# Side-chain recognition between an antibody Fv and a pterin diphosphokinase

The target is 2-amino-4-hydroxy-6-hydroxymethyldihydropteridine diphosphokinase from Bacillota: MENIAYLSIGSNIGNRLATFHEALQLLDSNKLVKVVGSSSLYETDPVGYTDQDCFLNAVIKVFTSLSPEELLQTCLNIETKLGRKREIRWGPRTLDLDILLYNQENIETESLSVPHPRMQERAFVIVPLLELDPDIKLPNVNASLNDILNQIPDKEGVRLWKRKNGDDVFGLFES

The starting antibody Fv is: VH: QVQLVQSGAEVKKPGASVKVSCKAFGYTFTLLLMHWVRQAPGQGLEWVGWILPYDGFTNYAQKFQGRVTMTRDTSISTAYMELSRLRSDDTAVYYCARDGNGKIMGGIWGQGTMVTVSS VL: DIQMTQSPSSVSASVGDRVTIACRASESVFDKLNWYQQRPGKAPQLLIYAADYLKSGVPSRFSGSGSGTDFTLTINSLQPEDFATYYCQQYSYYPYTFGGGTKLEIK

Modelled complex:
């Protein structure tokens, strides 16, 4: 598998840990994808309502032989499959699974932007990404990710929720 | 050039069905969700549902469940929306709209199909 | 269903004015909010997605802000082509729901 990709995984609804675990199992079950790393799990406070569950995030590292568009299709298929389960009466979206980086490529098509266009503005992406790969660089940016993070005003709203245990990626998502 | 081209205007009687088509050009048809949105004359926008062209899986607004059927033909890159048991309040322009990067509805829209339901 | 409330329902303004349109969700939709522009007789066009990200090709005089339940579309220095109807739309929960629209008219 010749390509390295970083994925953001997030959920605000239901049993978030079980949802993430199922998503990673579906990713790894694809013969052209291998889940090789994960950040710890982080939470962020919801804006607007104090009685809502916090948003839970992690960054996942994969090796893949899939092209960027094939990886996008895989992520969408997983999201829709897991979204078919309904945990509340309104049918909430269960999972966000987004491509952050694909190798050191700059990709801009009608369907895909990589690096993900919002990642530089979001501490809940940068914090887990830096944990997973402290030396990671963005292909279109001179500044270090640490410098970018220091300029984000809401970085203190991102808190460690569950620390990873070494190299056991799937163990992190077990209860 | 990415483009969605819809079928022409339809006039129907109450109780009939209508099937609107949306042909996609310039991108991989199976890759992205296709949404259907309607707009009654002088009114706002209403989401009808989406189809994932890859496997045909659908999600409909509850209001339309049981009356709407969304399908696709991947060999001609075309999505369809069929609405049955039409009523006068189904009179609207029906749009297809493709999902974009980051699951963003409406990066590209079809031109709209006027469906008029009258006796 | 998540109710999306836009205000004002209409606004009259002059070329060069700054206009602000508000959108309120009945529950938090996080940052999953789009803004659309619809000119008379045309399909809607996406302006802003994910609350504050400008779609490619949209003029920089448009900006979005907010998260959770309260969102704002701002148009700095109105141009003649900006007189249209504007809709917000949430995509955090099914069904997706739109605001009632804000008609921006020339004064």
């Amino acid at each position: 598998m010749e390509n390295i990709a970083y994925l953001s995984i997030g959920s605000n609804i239901g049993n978030r840990l079980a949802t993430f675990h199922e998503a990673l199992q579906l990713l790894d079950s694809n013969k052209l994808v291998k889940v090789v790393g994960s950040s710890s799990l982080y939470e962020t406070d919801p804006v607007g309502y104090t009685d809502q569950d916090c948003f839970l995030n992690a960054v996942i590292k994969v090796f893949t032989s899939l092209s960027p568009e094939e990886l996008l299709q895989t992520c969408l298929n997983i999201e829709t499959k897991l979204g078919r389960k309904r945990e509340i009466r309104w049918g909430p979206r269960t999972l966000d699974l987004d491509i952050l980086l694909y190798n050191q490529e700059n990709i801009e098509t009608e369907s895909l932007s990589v690096p993900h266009p919002r990642m530089q503005e979001r501490a809940f992406v940068i914090v887990p990404l830096l944990e997973l790969d402290p030396d990671i660089k963005l292909p279109n940016v001179n500044a270090s990710l640490n410098d970018i993070l220091n300029q984000i005003p809401d970085k203190e709203g991102v808190r460690l929720w569950k620390r990873k245990n070494g190299d056991d990626v799937f163990g992190l998502f077990e209860s | 050039q990415v483009q969605l081209v819809q079928s022409g205007a339809e006039v129907k009687k109450p109780g009939a069905s209508v099937k609107v088509s949306c042909k996609a050009f310039g991108y991989t048809f199976t890759l992205l969700l296709m949404h259907w949105v309607r707009q009654a004359p002088g009114q706002g926008l209403e989401w009808v549902g989406w189809i994932l062209p890859y496997d045909g899986f659908t999600n409909y607004a509850q209001k339309f469940q049981g009356r709407v059927t969304m399908t696709r033909d991947t060999s001609i890159s075309t999505a369809y929306m069929e609405l049955s048991r039409l009523r006068s309040d189904d009179t609207a322009v029906y749009y297809c709209a493709r999902d974009g990067n980051g699951k963003i509805m409406g990066g590209i829209w079809g031109q709209g199909t006027m469906v008029t339901v009258s006796s | 269903d998540i109710q999306m409330t836009q205000s004002p329902s209409s606004v009259s303004a002059s070329v060069g004015d700054r206009v602000t349109i508000a959108c309120r969700a009945s529950e938090s939709v996080f940052d999953k909010l789009n803004w659309y522009q619809q000119r008379p007789g045309k399909a809607p066009q996406l302006l802003i997605y994910a609350a504050d990200y400008l779609k490619s090709g949209v003029p920089s005089r448009f900006s979005g802000s907010g998260s959770g339940t309260d969102f704002t579309l701002t148009i700095n220095s109105l141009q003649p082509e900006d007189f249209a109807t504007y809709y917000c739309q949430q995509y955090s929960y099914y069904p997706y729901t739109f605001g009632g629209g804000t008609k921006l008219e020339i004064k």

Binder residues carry H: for the heavy chain or L: for the light chain, and target residues have no prefix. Numbering runs sequentially along each chain and follows no antibody scheme. Every structure and every judgement of binding here is computed, not measured.

In the starting model, CDR-H1 and CDR-H2 lie along a target helix bearing Glu69, Gln73, Leu76, Asn77 and Thr80, and reach Arg84 beyond it. CDR-H3 meets the loop from Glu110 to Ser113, and its H:Lys103 forms salt bridges with Glu79 and Asp98. The light chain touches loops around Asn12, Tyr49, Pro92 and Arg118. Each trial modifies the baseline, the best design so far, and is compared with it.

## Trial 1. H:L31I and H:L33I

The substitution set H:L31I and H:L33I is predicted to underperform the baseline by a wide margin. Both leucines sit in CDR-H1 against the helix, H:Leu31 on Glu69 and Gln73, and H:Leu33 on Leu76. Isoleucine is similarly hydrophobic but branches closer to the backbone, which may spoil the fit. The variant has no reliable pose, and neither substitution can be singled out.

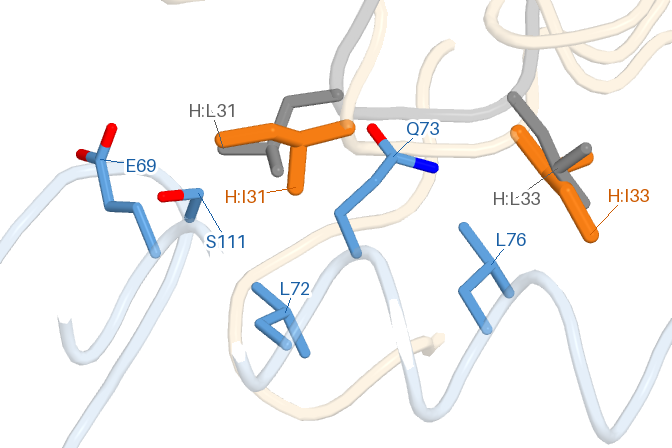
H:L31I and H:L33I near Glu69, Gln73 and Leu76, with old side chains in gray, new ones in orange and target residues in blue. In every panel, a dashed line is a polar contact in that particular model; some don't hold up in repeat predictions, and the text doesn't count them.

## Trial 2. L:D31N and L:Y91I

For L:D31N with L:Y91I, the predicted verdict is a large loss. L:Asp31 in CDR-L1 only grazes Arg118 and Arg122, while L:Tyr91 in CDR-L3 hydrogen-bonds to Arg93 through its backbone. Removing a negative charge near two arginines could be costly, as could reshaping CDR-L3. These sparse contacts do not explain so large a loss, however, and the variant cannot be placed with confidence.

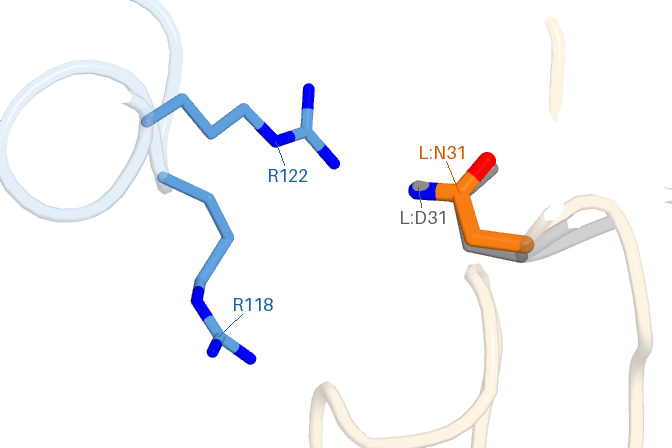
L:D31N with target residues Arg118 and Arg122.

## Trial 3. H:L33H

Variant H:L33H behaves in the model as a severely compromised binder. The leucine rests against Leu76, whereas the histidine variant yields no dependable complex. A polar ring is probably a poor replacement for that hydrophobic contact in these surroundings.

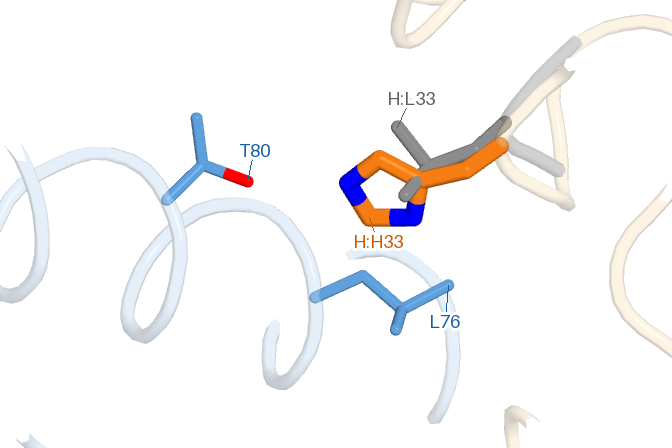
H:L33H with target residues Leu76 and Thr80.

## Trial 4. H:T28S, L:S92R and L:Y93R

With H:T28S, L:S92R and L:Y93R, the Fv is expected to bind the target far worse. H:Thr28 in CDR-H1 merely brushes Glu69. In CDR-L3, L:Ser92 pairs backbone to backbone with Arg93, and L:Tyr93 lies against Ile13 and Pro92. Two new arginines so near Arg93 may be repelled, but the variant's pose is uncertain and the three effects cannot be separated.

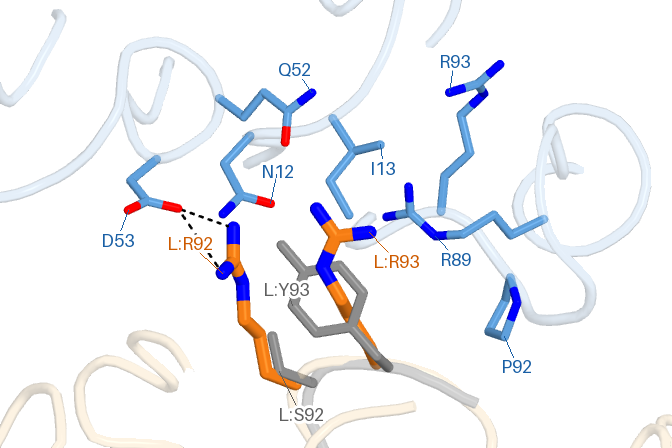
L:S92R and L:Y93R with target residues including Ile13, Pro92 and Arg93.

## Trial 5. H:L33F, H:N101H and L:Y91D

The set H:L33F, H:N101H and L:Y91D falls far below the baseline in predicted binding. H:Asn101 in CDR-H3 fits against Ser111, Leu112 and Ser113 and hydrogen-bonds to the last. Rings here and in place of H:Leu33, beside Leu76, may be too bulky. The bond from L:Tyr91 to Arg93 uses the binder's backbone and need not depend on tyrosine. No trustworthy pose emerges to show which change matters.

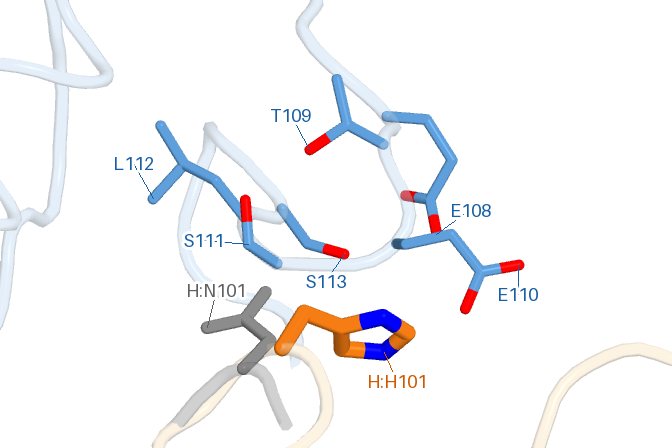
H:N101H beside the target loop from Glu108 to Ser113.

## Trial 6. H:T30V and H:F57N

The computed verdict on H:T30V with H:F57N is a large loss. H:Thr30 in CDR-H1 scarcely reaches Gln73, while H:Phe57 in CDR-H2 lies against Arg84. An aromatic face suits arginine's flat, charged group, and asparagine offers much less surface. That is a plausible cause, although the valine may contribute and the new contacts are unresolved.

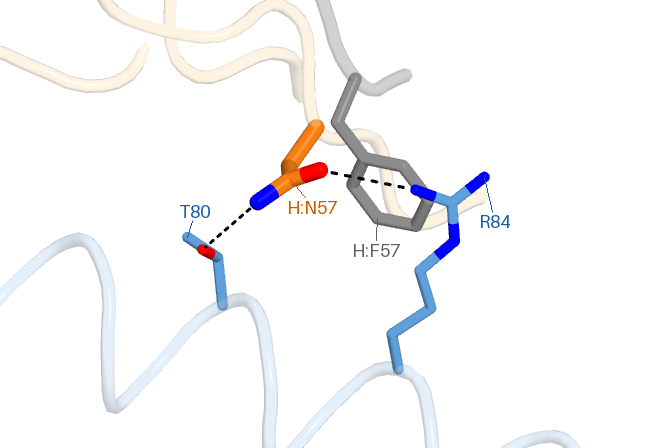
H:F57N with target residues Thr80 and Arg84.

## Trial 7. L:F30N, L:Y91D and L:S92Y

The variant carrying L:F30N, L:Y91D and L:S92Y is modelled as an improved binder and becomes the baseline. In CDR-L1, L:Phe30 had leaned on Asn12 and Pro46; L:Asn30 instead hydrogen-bonds to the Val47 backbone and touches Val47 and Phe55. L:Tyr92 keeps serine's backbone pairing with Arg93, adds hydrogen bonds to Asn12 and Gln52, and sets its ring against Gln52, Phe55 and Pro92. L:Asp91 also retains its position's backbone bond to Arg93.

Elsewhere, H:Asn101 gains a backbone bond with Glu110, while L:Lys32 loses its salt bridge to Asp96 and approaches the like charges of Arg118 and Arg122. The added packing and hydrogen bonds presumably outweigh these costs, though the credit belongs to the set as a whole.

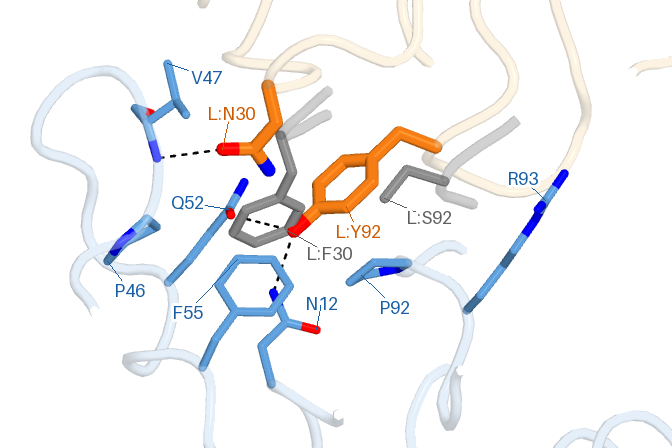
L:S92Y and L:F30N with target residues including Asn12, Val47, Gln52, Phe55 and Pro92.

## Trial 8. H:L31D

With H:L31D, the prediction is much weaker binding. The baseline leucine nestles among Glu69, Leu72 and Gln73, and its backbone hydrogen-bonds to Gln73. The aspartate variant finds no convincing pose, probably because it gives up leucine's close fit and brings a negative charge toward Glu69.

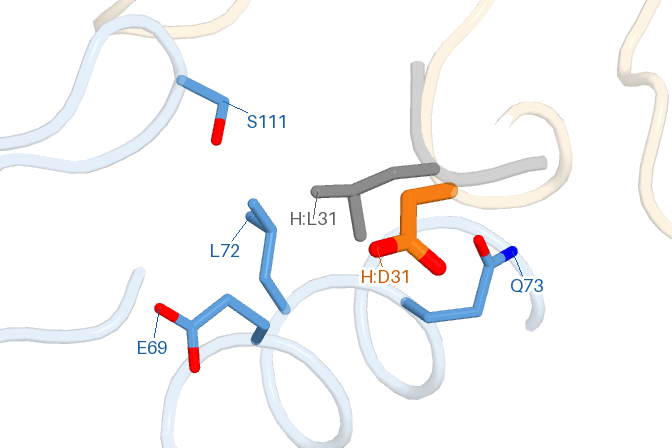
H:L31D with target residues Glu69, Leu72, Gln73 and Ser111.

## Trial 9. H:L32I, H:L33I and L:Y53N

Together, H:L32I, H:L33I and L:Y53N are predicted to underperform the baseline badly. The two leucines touch Ser111 and Leu76 respectively. L:Tyr53 in CDR-L2 rests on Arg118 and Glu121 and hydrogen-bonds to the glutamate, contacts that the shorter asparagine may be unable to reach. Both sets containing H:L33I lack a reliable pose, which casts suspicion on that substitution without isolating it.

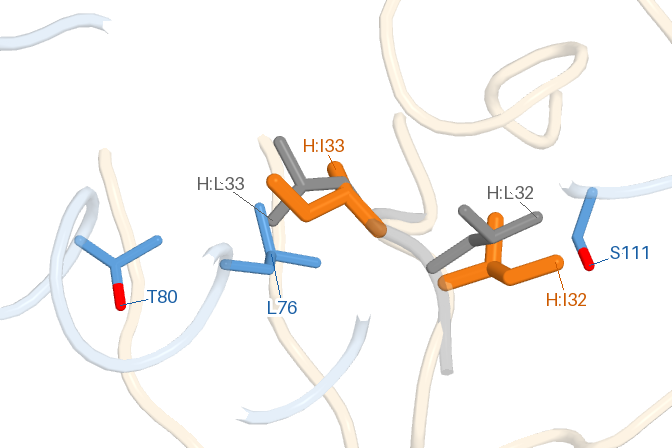
H:L32I and H:L33I laid onto the earlier design's pose, with target residues Leu76, Thr80 and Ser111.

## Trial 10. L:Y92F

For L:Y92F, the predicted verdict is a gain, and the substitution is carried forward. Removing the hydroxyl eliminates the hydrogen bonds to Asn12 and Gln52, but the ring still meets Gln52, Phe55 and Pro92, and the backbone still pairs with Arg93. The close approach of L:Lys32 to Arg118 also disappears.

This single change suggests that the ring is the useful part of the tyrosine. A hydroxyl must shed water to enter an interface, and its new hydrogen bonds do not always repay that cost.

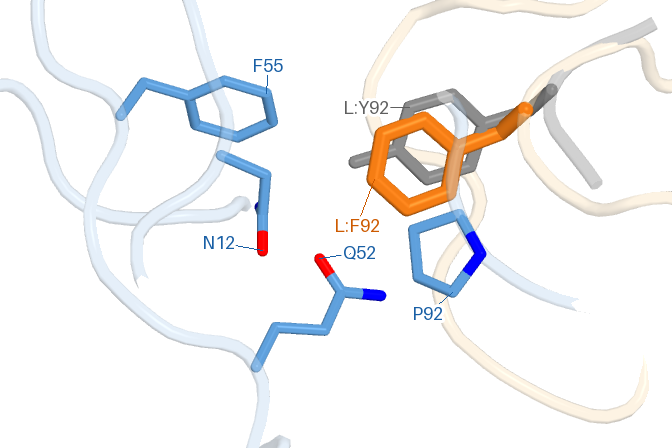
L:Y92F with target residues Asn12, Gln52, Phe55 and Pro92.

## Trial 11. H:N101L

Variant H:N101L is modelled as a greatly compromised binder. The baseline asparagine hydrogen-bonds to the backbones of Thr109 and Ser113 and to the Ser113 side chain, while touching Ser111 and Leu112. Leucine fits against Ser111, Leu112 and Ser113 but makes none of those bonds, and a new contact between L:Ser28 and Tyr49 does not compensate. Because the two side chains are similar in size, the loss points to the amide's hydrogen bonding.

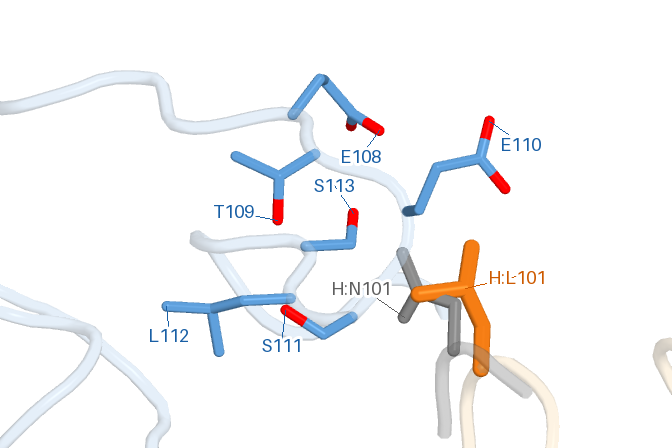
H:N101L beside the target loop from Glu108 to Ser113.

## Trial 12. H:M34I, H:F57Y and H:N101F

With H:M34I, H:F57Y and H:N101F, the Fv is expected to bind far worse. H:Met34 in CDR-H1 has no consistent target contact, and tyrosine preserves the ring that H:Phe57 presents to Arg84. Phenylalanine cannot reproduce the side-chain hydrogen bonds of H:Asn101, making it the likeliest cause in light of trial 11. The pose is too uncertain to confirm this.

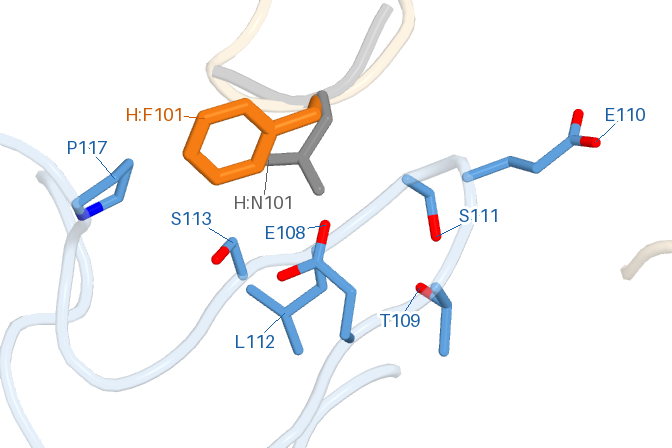
H:N101F with target residues Glu108 to Ser113 and Pro117.

## Trial 13. H:L33H and H:L52Y

The pair H:L33H and H:L52Y is predicted to outperform the baseline, and both are kept. H:His33 exchanges leucine's contact with Leu76 for a hydrogen bond to Thr80. In CDR-H2, H:Tyr52 preserves leucine's packing against Leu76 and Thr80, extends it to Asn77, and hydrogen-bonds to Gln73 and to both the side chain and backbone of Asn77.

Nearby, H:Thr28 gains a hydrogen bond to Glu69, and H:Lys103 settles against Leu76 and Glu79. The contact of H:Leu32 with Ser111 is lost, as are the bonds from H:Asn101 and H:Lys103 to the backbones of Ser113 and Leu97 respectively.

H:L33H alone is a large predicted loss in trial 3. Here the tyrosine and lysine may cover Leu76 well enough to free histidine for a polar role. The light chain also differs between the two trials, so that explanation remains an inference.

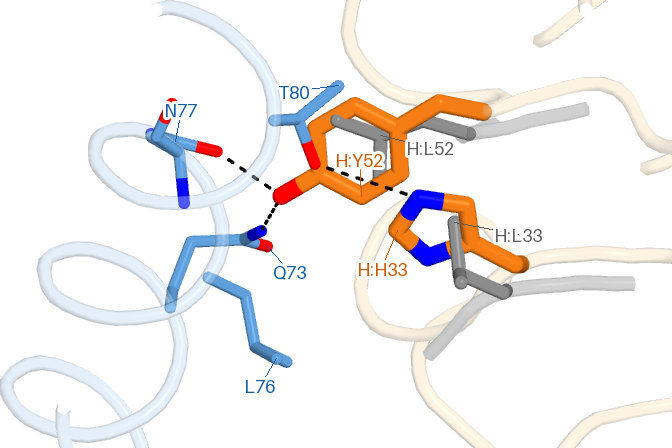
H:L52Y and H:L33H with target residues Gln73, Leu76, Asn77 and Thr80.

## Trial 14. H:Y54H and L:A50K

The computed verdict on H:Y54H with L:A50K is neutral, so the baseline stands. In CDR-H2, H:Tyr54 lies against Gln73 and Asn77; histidine keeps only the Asn77 contact but adds a hydrogen bond there. In CDR-L2, L:Ala50 grazes Arg118, and lysine just as lightly grazes His116. L:Asp52 gains a backbone bond to Arg118, and L:Tyr53 gains contacts with Pro117 and Arg122. These exchanges appear to bring no net benefit.

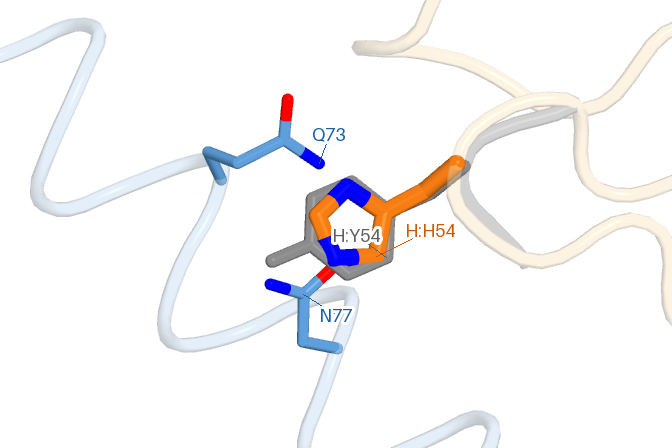
H:Y54H with target residues Gln73 and Asn77.

## The resulting design

The best design is that of trial 13, which is predicted to bind far better than the start. It carries H:L33H, H:L52Y, L:F30N, L:Y91D and L:S92F, and its interface is modelled with confidence.

Its sequence is: VH: QVQLVQSGAEVKKPGASVKVSCKAFGYTFTLLHMHWVRQAPGQGLEWVGWIYPYDGFTNYAQKFQGRVTMTRDTSISTAYMELSRLRSDDTAVYYCARDGNGKIMGGIWGQGTMVTVSS VL: DIQMTQSPSSVSASVGDRVTIACRASESVNDKLNWYQQRPGKAPQLLIYAADYLKSGVPSRFSGSGSGTDFTLTINSLQPEDFATYYCQQDFYYPYTFGGGTKLEIK

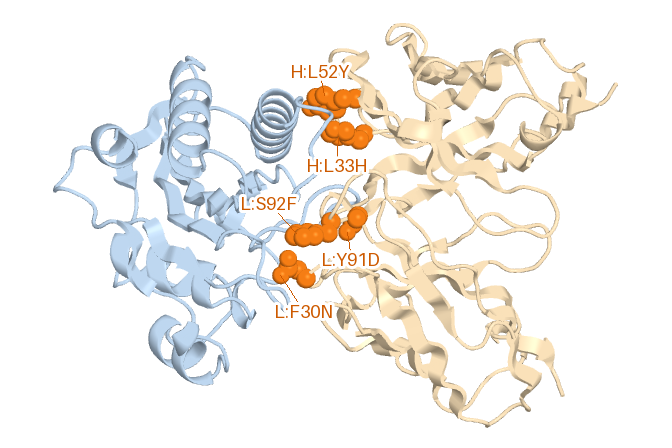
The whole final complex, with the target in pale blue, the binder in pale orange and side chains that differ from the start as orange spheres.

## What this target wants from a binder

Along the helix, the predictions favor hydrophobic packing bordered by hydrogen bonds: H:Leu31 against Leu72, and H:Tyr52 together with H:His33 across Gln73 to Thr80. At the loop from Thr109 to Ser113, they favor the small amide of H:Asn101. In the light chain, they prefer phenylalanine to tyrosine at L:92, beside Gln52, in the company of L:Asp91 and of L:Asn30, which bonds to the Val47 backbone.

The final model also pairs opposite charges that no trial tests directly: H:Lys103 with Glu79, Asp96 and Asp98, H:Arg98 with Glu110, H:Asp55 with Arg84, and L:Asp52 with Arg118.

The predictions disfavor aspartate at H:31, a hydrophobic replacement at H:101, and histidine at H:33 as a lone change to the starting design. On weaker evidence from combined substitutions, they also discourage swapping the CDR-H1 leucines for isoleucine, placing arginines at L:92 and L:93, and removing the aromatic rings at H:57 and L:53.